A tryptophan on a beta strand is the landmark of this binding site. It belongs to a WH1 domain-containing protein from jawed vertebrates, of which the target sequence may be just one domain.

Target: MSETSICQARATVMLYDDANKKWVPSGNGPQVFSRVHIYHNPSNNTFRVVGRKIQQDQQVVINCPIAKGLKYNQATASFHQWRDMRQVWGLNFGSKEDAMLFANGMHHALEVLEGTASVGTAGPRPVNNGPSAEELEQQRR

Starting antibody Fv: VH: QVQLVQSGAEVKKPGASVKVSCKAFGYTFQDNDAHWVRQAPGQGLEWVGWINLFFDLNNYAQKFQGRVTMTRDTSISTAYMELSRLRSDDTAVYYCARGPDSYGAGDIWGQGTMVTVSS VL: DIQMTQSPSSVSASVGDRVTIACRASESIEKYLNWYQQRPGKAPQLLIYAASNLHSGVPSRFSGSGSGTDFTLTINSLQPEDFATYYCQQNTAPPATFGGGTKLEIK

Predicted structure:
């Protein structure tokens, strides 16, 4: 009730294993599609990415706040990636249509986050951003 | 032109292995998935598995788990399916298909490779 | 595994007829249902993806409908080249299972 989905897409959620220099699926078991949402919390104007496997257990494989200034990289038409404080996330989309819809949702979220901070007014319950994605990536190396 | 060209027919004895190749032309190979589907004579289509060509990650149907390996060589735009410990009910035409979308759909199919397993 | 049940297993029809083929999933697959045509001796060809979208180059006499568990493929004004076997396939979860097929014979 407090959060609403602004978009959803099917993707395999990936994490970058920096130790082995390869992408691995998030969660346990074989690579399967997940339903991935961008949720908006209108009470504090925050956004997060939440993904659950399209399987009986509906395992949560990503729960990632969207921080202001997040660099969303569309590495290919079907694979997009970004960093947060702890991990490098990848989404391997099931279609280019889903990839485009999700990218549009992410860019919308980022535009809203830029606007809410433009006049020195803190949005309600801002996400703690801590070290930048680049600093976190360096620590994980 | 966009196409997939598979290796030629094979005749194998029970217990042997077969490796079928699928070479892509006319598109960016690693930006797509590859699916493998087989069809026994007079029977329907059966999904064997899938490989993400960019990440070299796969998912196989349970009945083939432990006997099938799907790989690729992006330098020559070629996907491979190897099936081991062959038995007579593995006799089928094996197709590769390009999966450019989440549909699991093959929008471009290879011509098929007949694999015959007989003693 | 998600079971896909096609009906009928075969159908005979005349040129110009309307033919409907059904596909039922054992659990909801939302809209993630594909239809293929396979002519004798040929590889399958994609007709419909995501339940109702015509693949590029497919004649408009083909249409798909449904969501959830019940889907149909309809061929309006059957043509001689439509003699083939038709398969549905779900792609919401691996294994990406196919239906058993429907053989369309033209009288």
């Amino acid at each position: 009730m407090s959060e609403t989905s602004i978009c959803q897409a099917r993707a395999t959620v990936m994490l970058y294993d920096d130790a082995n220099k390869k992408w691995v699926p998030s969660g346990n078991g074989p690579q399967v599609f997940s339903r991935v949402h961008i949720y908006h919390n209108p009470s504090n104007n925050t956004f997060r990415v939440v993904g659950r496997k399209i399987q009986q257990d509906q395992q949560v494989v990503i729960n990632c706040p969207i921080a202001k200034g997040l660099k969303y990289n569309q590495a290919t038409a079907s694979f997009h990636q970004w960093r947060d404080m702890r991990q490098v996330w990848g989404l391997n989309f099931g279609s280019k249509e889903d990839a485009m819809l999700f990218a549009n949702g992410m860019h919308h979220a980022l535009e809203v986050l830029e606007g809410t901070a433009s006049v020195g007014t803190a949005g309600p319950r801002p996400v703690n951003n801590g070290p930048s994605a680049e600093e976190l990536e360096q620590q994980r190396r | 032109q966009v196409q997939l060209v598979q290796s030629g027919a094979e005749v194998k004895k029970p217990g042997a292995s077969v490796k079928v190749s699928c070479k892509a032309f006319g598109y960016t190979f690693q930006d797509n998935d590859a699916h493998w589907v087989r069809q026994a004579p007079g029977q329907g289509l059966e999904w064997v598995g899938w490989i993400n060509l960019f990440f070299d990650l796969n998912n196989y149907a349970q009945k083939f788990q432990g006997r099938v390996t799907m790989t690729r060589d992006t330098s020559i735009s070629t996907a491979y399916m190897e099936l081991s410990r062959l038995r007579s009910d593995d006799t089928a035409v094996y197709y590769c298909a390009r999966g450019p979308d989440s549909y699991g759909a093959g929008d471009i199919w290879g011509q098929g490779t007949m694999v015959t397993v007989s003693s | 595994d998600i079971q896909m049940t096609q009906s009928p297993s075969s159908v005979s029809a005349s040129v110009g007829d309307r033919v409907t083929i059904a596909c039922r999933a054992s659990e909801s697959i939302e809209k993630y249902l594909n239809w293929y045509q396979q002519r004798p001796g040929k590889a399958p060809q994609l007709l419909i993806y995501a339940a109702s979208n015509l693949h590029s180059g497919v004649p408009s006499r083909f249409s798909g409908s449904g969501s959830g568990t019940d889907f149909t493929l309809t061929i309006n004004s059957l043509q001689p080249e439509d003699f083939a076997t038709y398969y549905c396939q779900q792609n919401t979860a691996p294994p990406a299972t196919f239906g058993g097929g429907t053989k369309l014979e033209i009288k």

Residues are numbered sequentially along each chain, not by an antibody scheme. All structures and binding effects here are computed, and none is measured. Each trial edits the baseline, the best design so far.

Can heavy-chain N52Y out-bind the starting design?

Prediction: No, it falls far short. This CDR-H2 asparagine hydrogen-bonds to target N92 on a strand, and with tyrosine the antibody has no reliable pose. The large ring probably cannot fit where the short amide makes its bond.

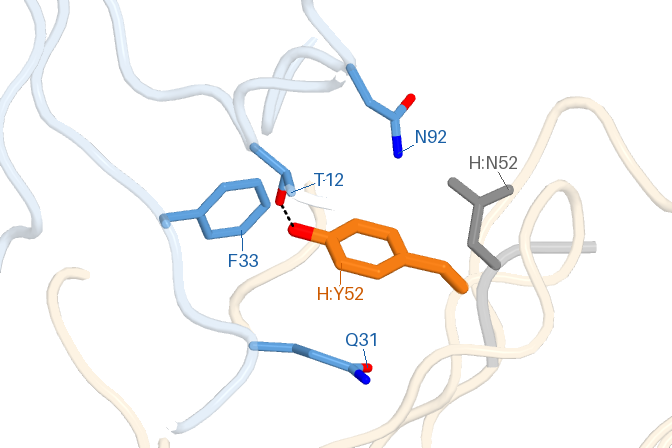
Heavy-chain N52Y, with the old side chain in gray, the new one in orange, and target T12, Q31, F33 and N92 in blue. Throughout, dashed lines are the polar contacts of just the one model drawn; the description keeps to bonds found in a majority of the models.

In which direction does light-chain E30D push binding?

Prediction: Downward. The CDR-L1 glutamate forms a salt bridge with target R35. Aspartate keeps the charge but is one carbon shorter, so it may lack the reach, though the variant's placement is too uncertain to tell.

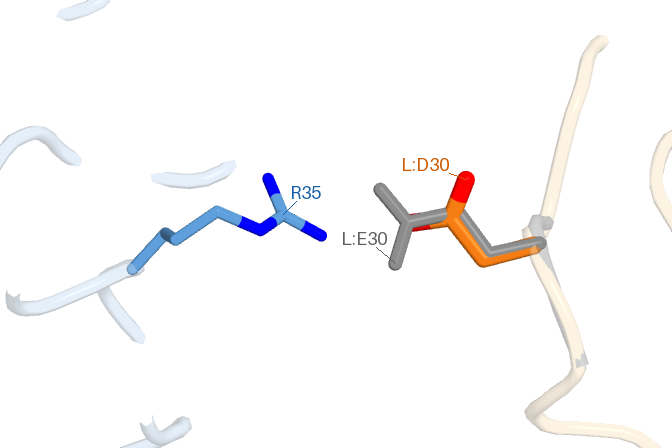
Light-chain E30D, laid onto the baseline pose beside target R35.

Does heavy-chain D31K affect how the antibody binds?

Prediction: It seems to, and binding weakens. The CDR-H1 aspartate only grazes target T76, and the lysine variant has no dependable pose. The reversed charge may be unwelcome, but that faint contact does not explain the loss.

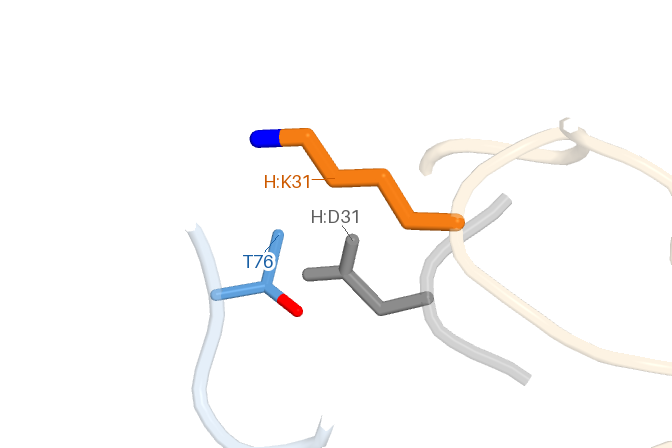
Heavy-chain D31K beside target T76.

Can heavy-chain P100D bind more tightly than the baseline?

Prediction: No, it is much weaker. This CDR-H3 proline just brushes target K96. Although aspartate might seem a good partner for lysine, no clear binding mode emerges. Proline restricts the backbone, so its value may lie in shaping the loop.

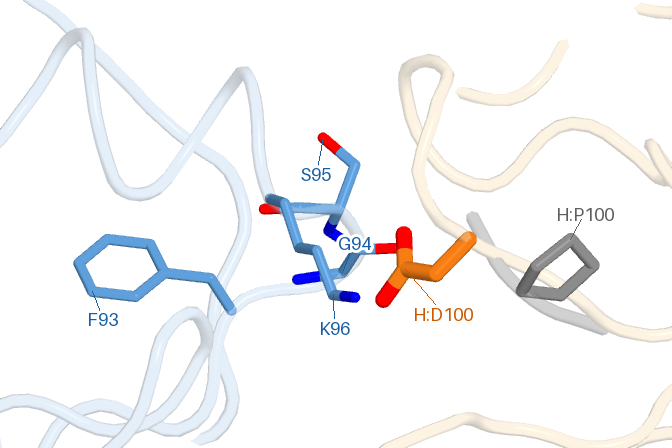
Heavy-chain P100D with target F93, G94, S95 and K96.

Which way does light-chain Y32D move binding?

Prediction: Sharply downward. The CDR-L1 tyrosine rests against target R10, while the aspartate variant cannot be placed reliably. An aromatic ring offers arginine a broad face to lie on, which a small opposite charge apparently cannot replace.

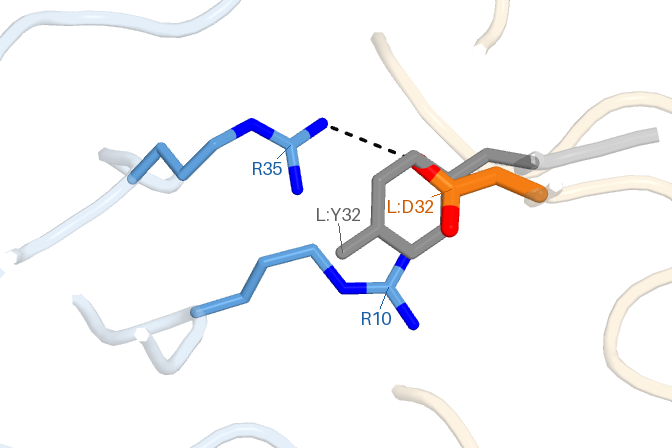
Light-chain Y32D with target R10 and R35.

Does light-chain T92L make a difference to binding?

Prediction: It seems to, and binding improves. In CDR-L3, threonine only skims target R10, F33 and I54, whereas leucine packs against I54. A larger nonpolar side chain is plausibly a better match for isoleucine. Elsewhere, heavy-chain D31 gains a salt bridge with target R140, and heavy-chain F55 meets target Q139. T92L joins the baseline.

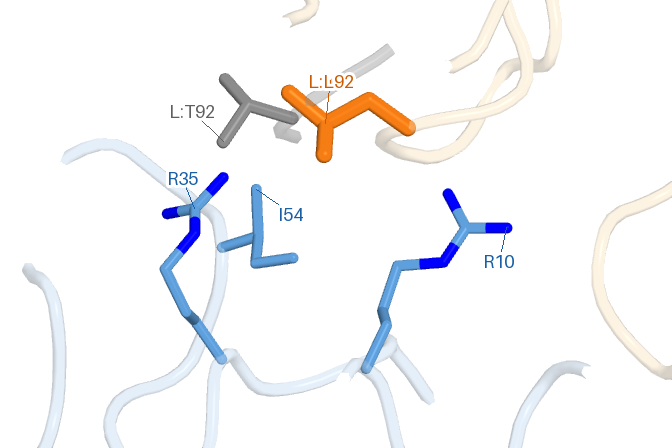
Light-chain T92L with target R10, R35 and I54.

Can heavy-chain F54K + heavy-chain Y103W + light-chain N91D out-bind this baseline?

Prediction: No, it roughly ties. Heavy-chain F54 lies against target L136 and R140, while lysine there merely grazes target T76. Tryptophan at heavy-chain 103 keeps tyrosine's packing with target R10, F33 and G94 but loses its hydrogen bonds to G94 and D98. Light-chain D91 retains the backbone hydrogen bond to target R10.

The pose also shifts, and heavy-chain D31 and R72 lose their links to target R140, as heavy-chain F55 does to target Q139. The contacts do not explain why these losses cost so little, and no edit can be judged alone. The baseline stays.

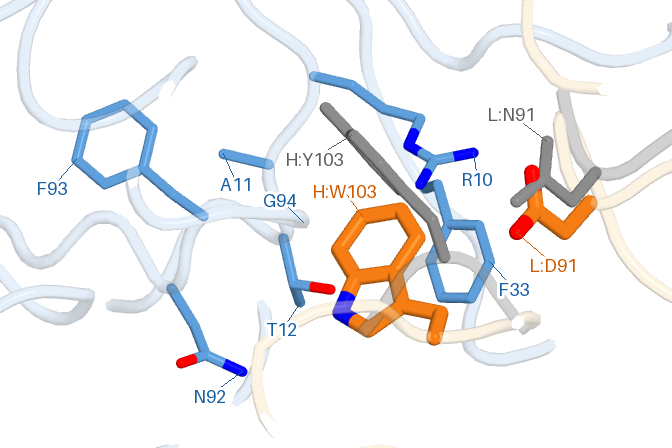
Heavy-chain Y103W + light-chain N91D with target residues including R10, F33 and G94.

In which direction does light-chain L92D send binding?

Prediction: Steeply downward. Leucine's contact with target I54 gives way to an uncertain pose. Leucine thus ranks above threonine and aspartate, consistent with a nonpolar spot where burying a charge is costly.

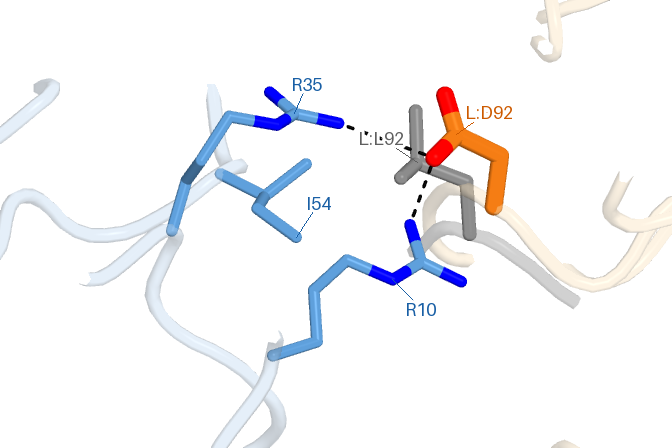
Light-chain L92D with target R10, R35 and I54.

Does heavy-chain Y103L alter the antibody's hold on the target?

Prediction: It doesn't appear to. The CDR-H3 tyrosine contacts target R10, F33, G94 and D98, hydrogen-bonding to D98 and, backbone to backbone, to G94. Leucine keeps only the F33 packing, and heavy-chain F55 loses target Q139. The tyrosine's hydrogen bonds may add little, perhaps because water serves those groups about as well. The edit is not kept.

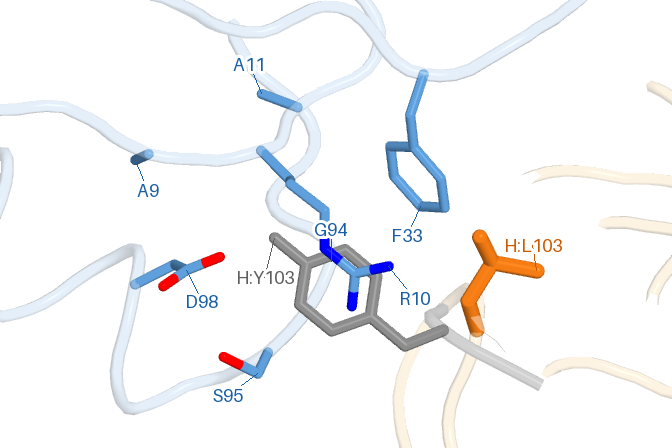
Heavy-chain Y103L with target residues including R10, F33, G94 and D98.

Can heavy-chain F55Y + heavy-chain S102D + light-chain Y32W beat the baseline?

Prediction: No, it falls far behind. Beforehand, heavy-chain F55 nestles among target M14, F79, N92, Q139 and the landmark W23. Heavy-chain S102 lightly touches target G94, and light-chain Y32 leans on target R10. The variant has no trustworthy pose, and this trial cannot divide the blame among the added hydroxyl, the new charge and the bigger ring.

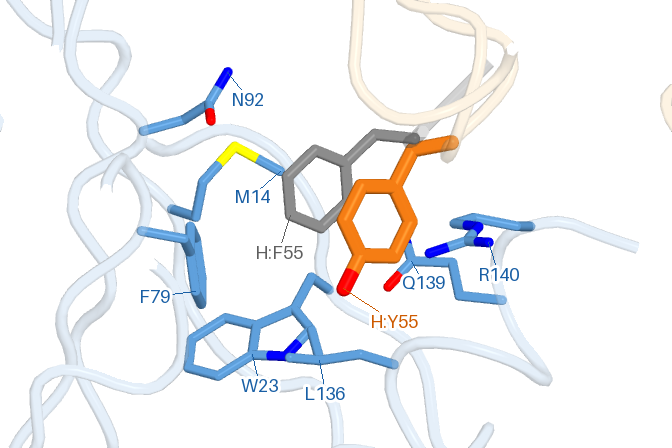
Heavy-chain F55Y from the combined variant, laid onto the baseline pose with target residues including M14, W23, F79 and N92.

Which way does heavy-chain F55Y push binding on its own?

Prediction: Downward. Phenylalanine sits in a largely nonpolar patch around target M14, W23 and F79, and tyrosine leaves the pose in doubt. Its hydroxyl may crowd the patch or lack a hydrogen-bond partner. The drop is smaller than in the combined trial, suggesting that heavy-chain S102D, light-chain Y32W or both do further harm there.

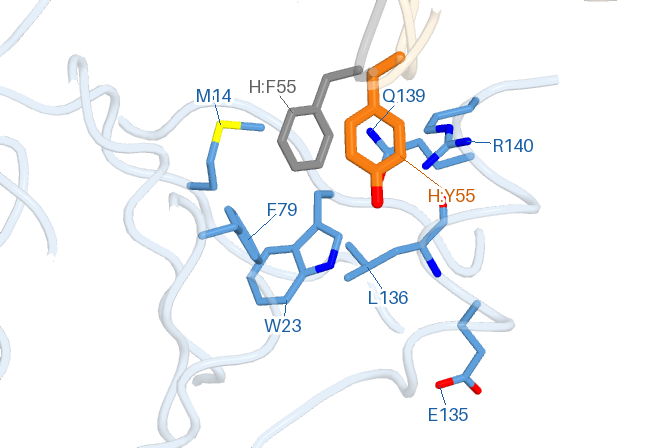
Heavy-chain F55Y alone, laid onto the baseline pose with target residues including M14, W23 and F79.

Does light-chain A96F have any effect on binding?

Prediction: It seems to, and binding improves greatly. This CDR-L3 alanine makes no lasting contact, but phenylalanine reaches target F33, probably filling empty space with ring-against-ring packing.

The heavy chain also gains contacts with target Q31: W50 packs against it, N52 hydrogen-bonds to it, and N58 pairs with it backbone to backbone. Heavy-chain R72 loses its bond to the backbone of target R140. Part of the benefit may therefore come from how the whole antibody sits. A96F joins T92L in the baseline.

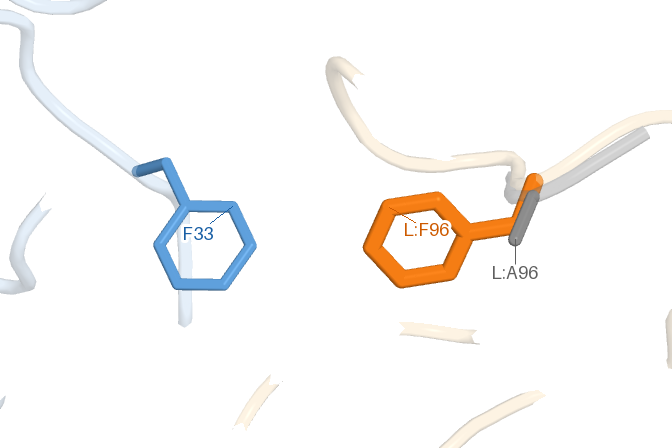
Light-chain A96F beside target F33.

Can heavy-chain F55V out-bind the updated baseline?

Prediction: No, it falls short. Valine still meets target W23 and F79 but no longer reaches M14 or N92. Heavy-chain N52 switches its hydrogen bond from target Q31 to N92, heavy-chain N58 loses target Q31, and heavy-chain N59 loses target P30.

New contacts from heavy-chain D31 to target S78 and heavy-chain F54 to target A75 apparently do not compensate. Together with the tyrosine result, this suggests that the patch suits a side chain both large and fully nonpolar.

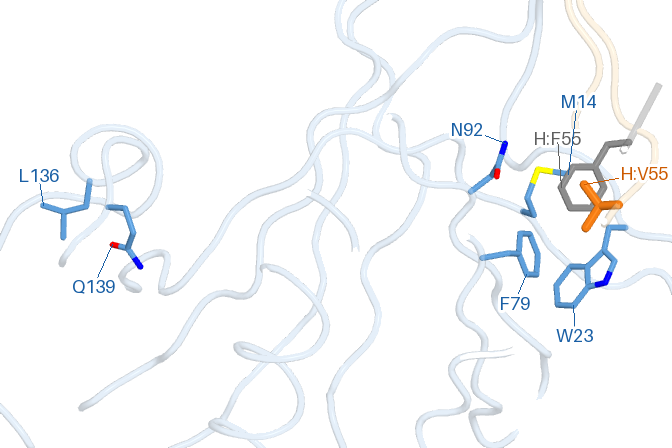
Heavy-chain F55V with target residues including M14, W23, F79 and N92.

In which direction does heavy-chain Y103S + light-chain N91H + light-chain A93R push binding?

Prediction: Upward. In this baseline, heavy-chain Y103 only skims target R10, G94, S95 and D98, and serine still brushes R10 and G94. Light-chain H91 preserves the backbone hydrogen bond to target R10, and light-chain R93 lies against target I54, as alanine does.

Heavy-chain N59 gains packing with target Q31, while heavy-chain N52 loses its bond to that residue and light-chain P94 leaves target V32. These exchanges do not clearly explain the gain, and no single edit can take the credit. All three are kept.

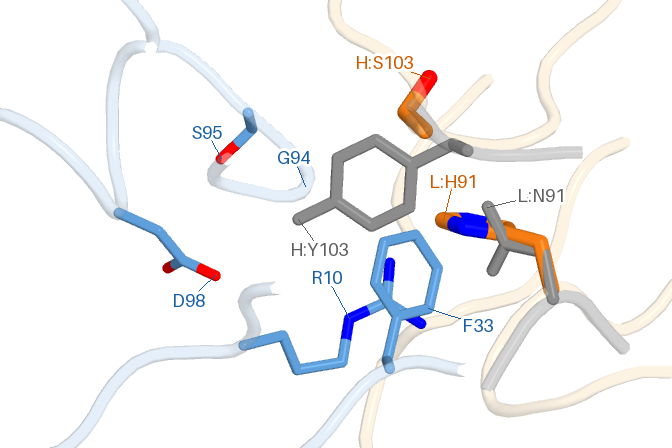
Heavy-chain Y103S + light-chain N91H with target R10, F33, G94, S95 and D98.

The best design overall carries heavy-chain Y103S and light-chain N91H + T92L + A93R + A96F. It is predicted to bind far better than the start, with a confidently modelled interface.

Final design: VH: QVQLVQSGAEVKKPGASVKVSCKAFGYTFQDNDAHWVRQAPGQGLEWVGWINLFFDLNNYAQKFQGRVTMTRDTSISTAYMELSRLRSDDTAVYYCARGPDSSGAGDIWGQGTMVTVSS VL: DIQMTQSPSSVSASVGDRVTIACRASESIEKYLNWYQQRPGKAPQLLIYAASNLHSGVPSRFSGSGSGTDFTLTINSLQPEDFATYYCQQHLRPPFTFGGGTKLEIK

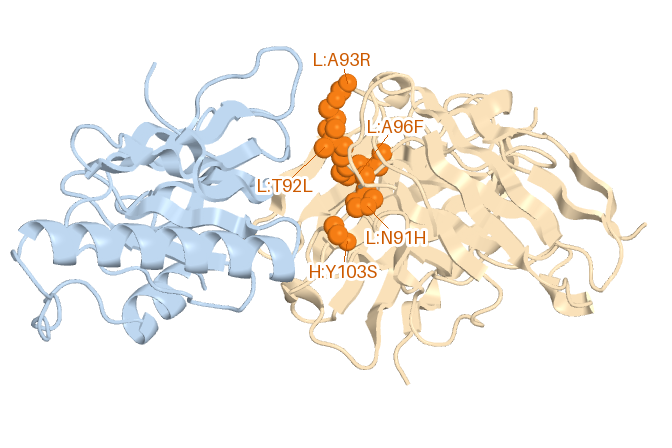
The whole final complex, with the target in pale blue, the antibody in pale orange, and side chains that differ from the start as orange spheres.

Against this target, the predictions favor well-fitted nonpolar side chains: phenylalanine at heavy-chain 55 for target M14, W23 and F79, phenylalanine at light-chain 96 for target F33, and leucine at light-chain 92 for target I54. They pair target R10 with a tyrosine ring at light-chain 32 and backbone hydrogen bonds from light-chain 91 and 92, and target R35 with glutamate at light-chain 30. In the final model, heavy-chain W50, L57, N58 and N59 also gather around target Q31, and heavy-chain D101 forms a salt bridge with target K96, though no trial edits these positions.

The predictions also favor keeping heavy-chain D31, N52 and P100, while heavy-chain 103 tolerates quite different side chains. They argue against aspartate at light-chain 30, 32 or 92 or heavy-chain 100, lysine at heavy-chain 31, a bulky ring at heavy-chain 52, and either shrinking heavy-chain F55 or giving it a hydroxyl.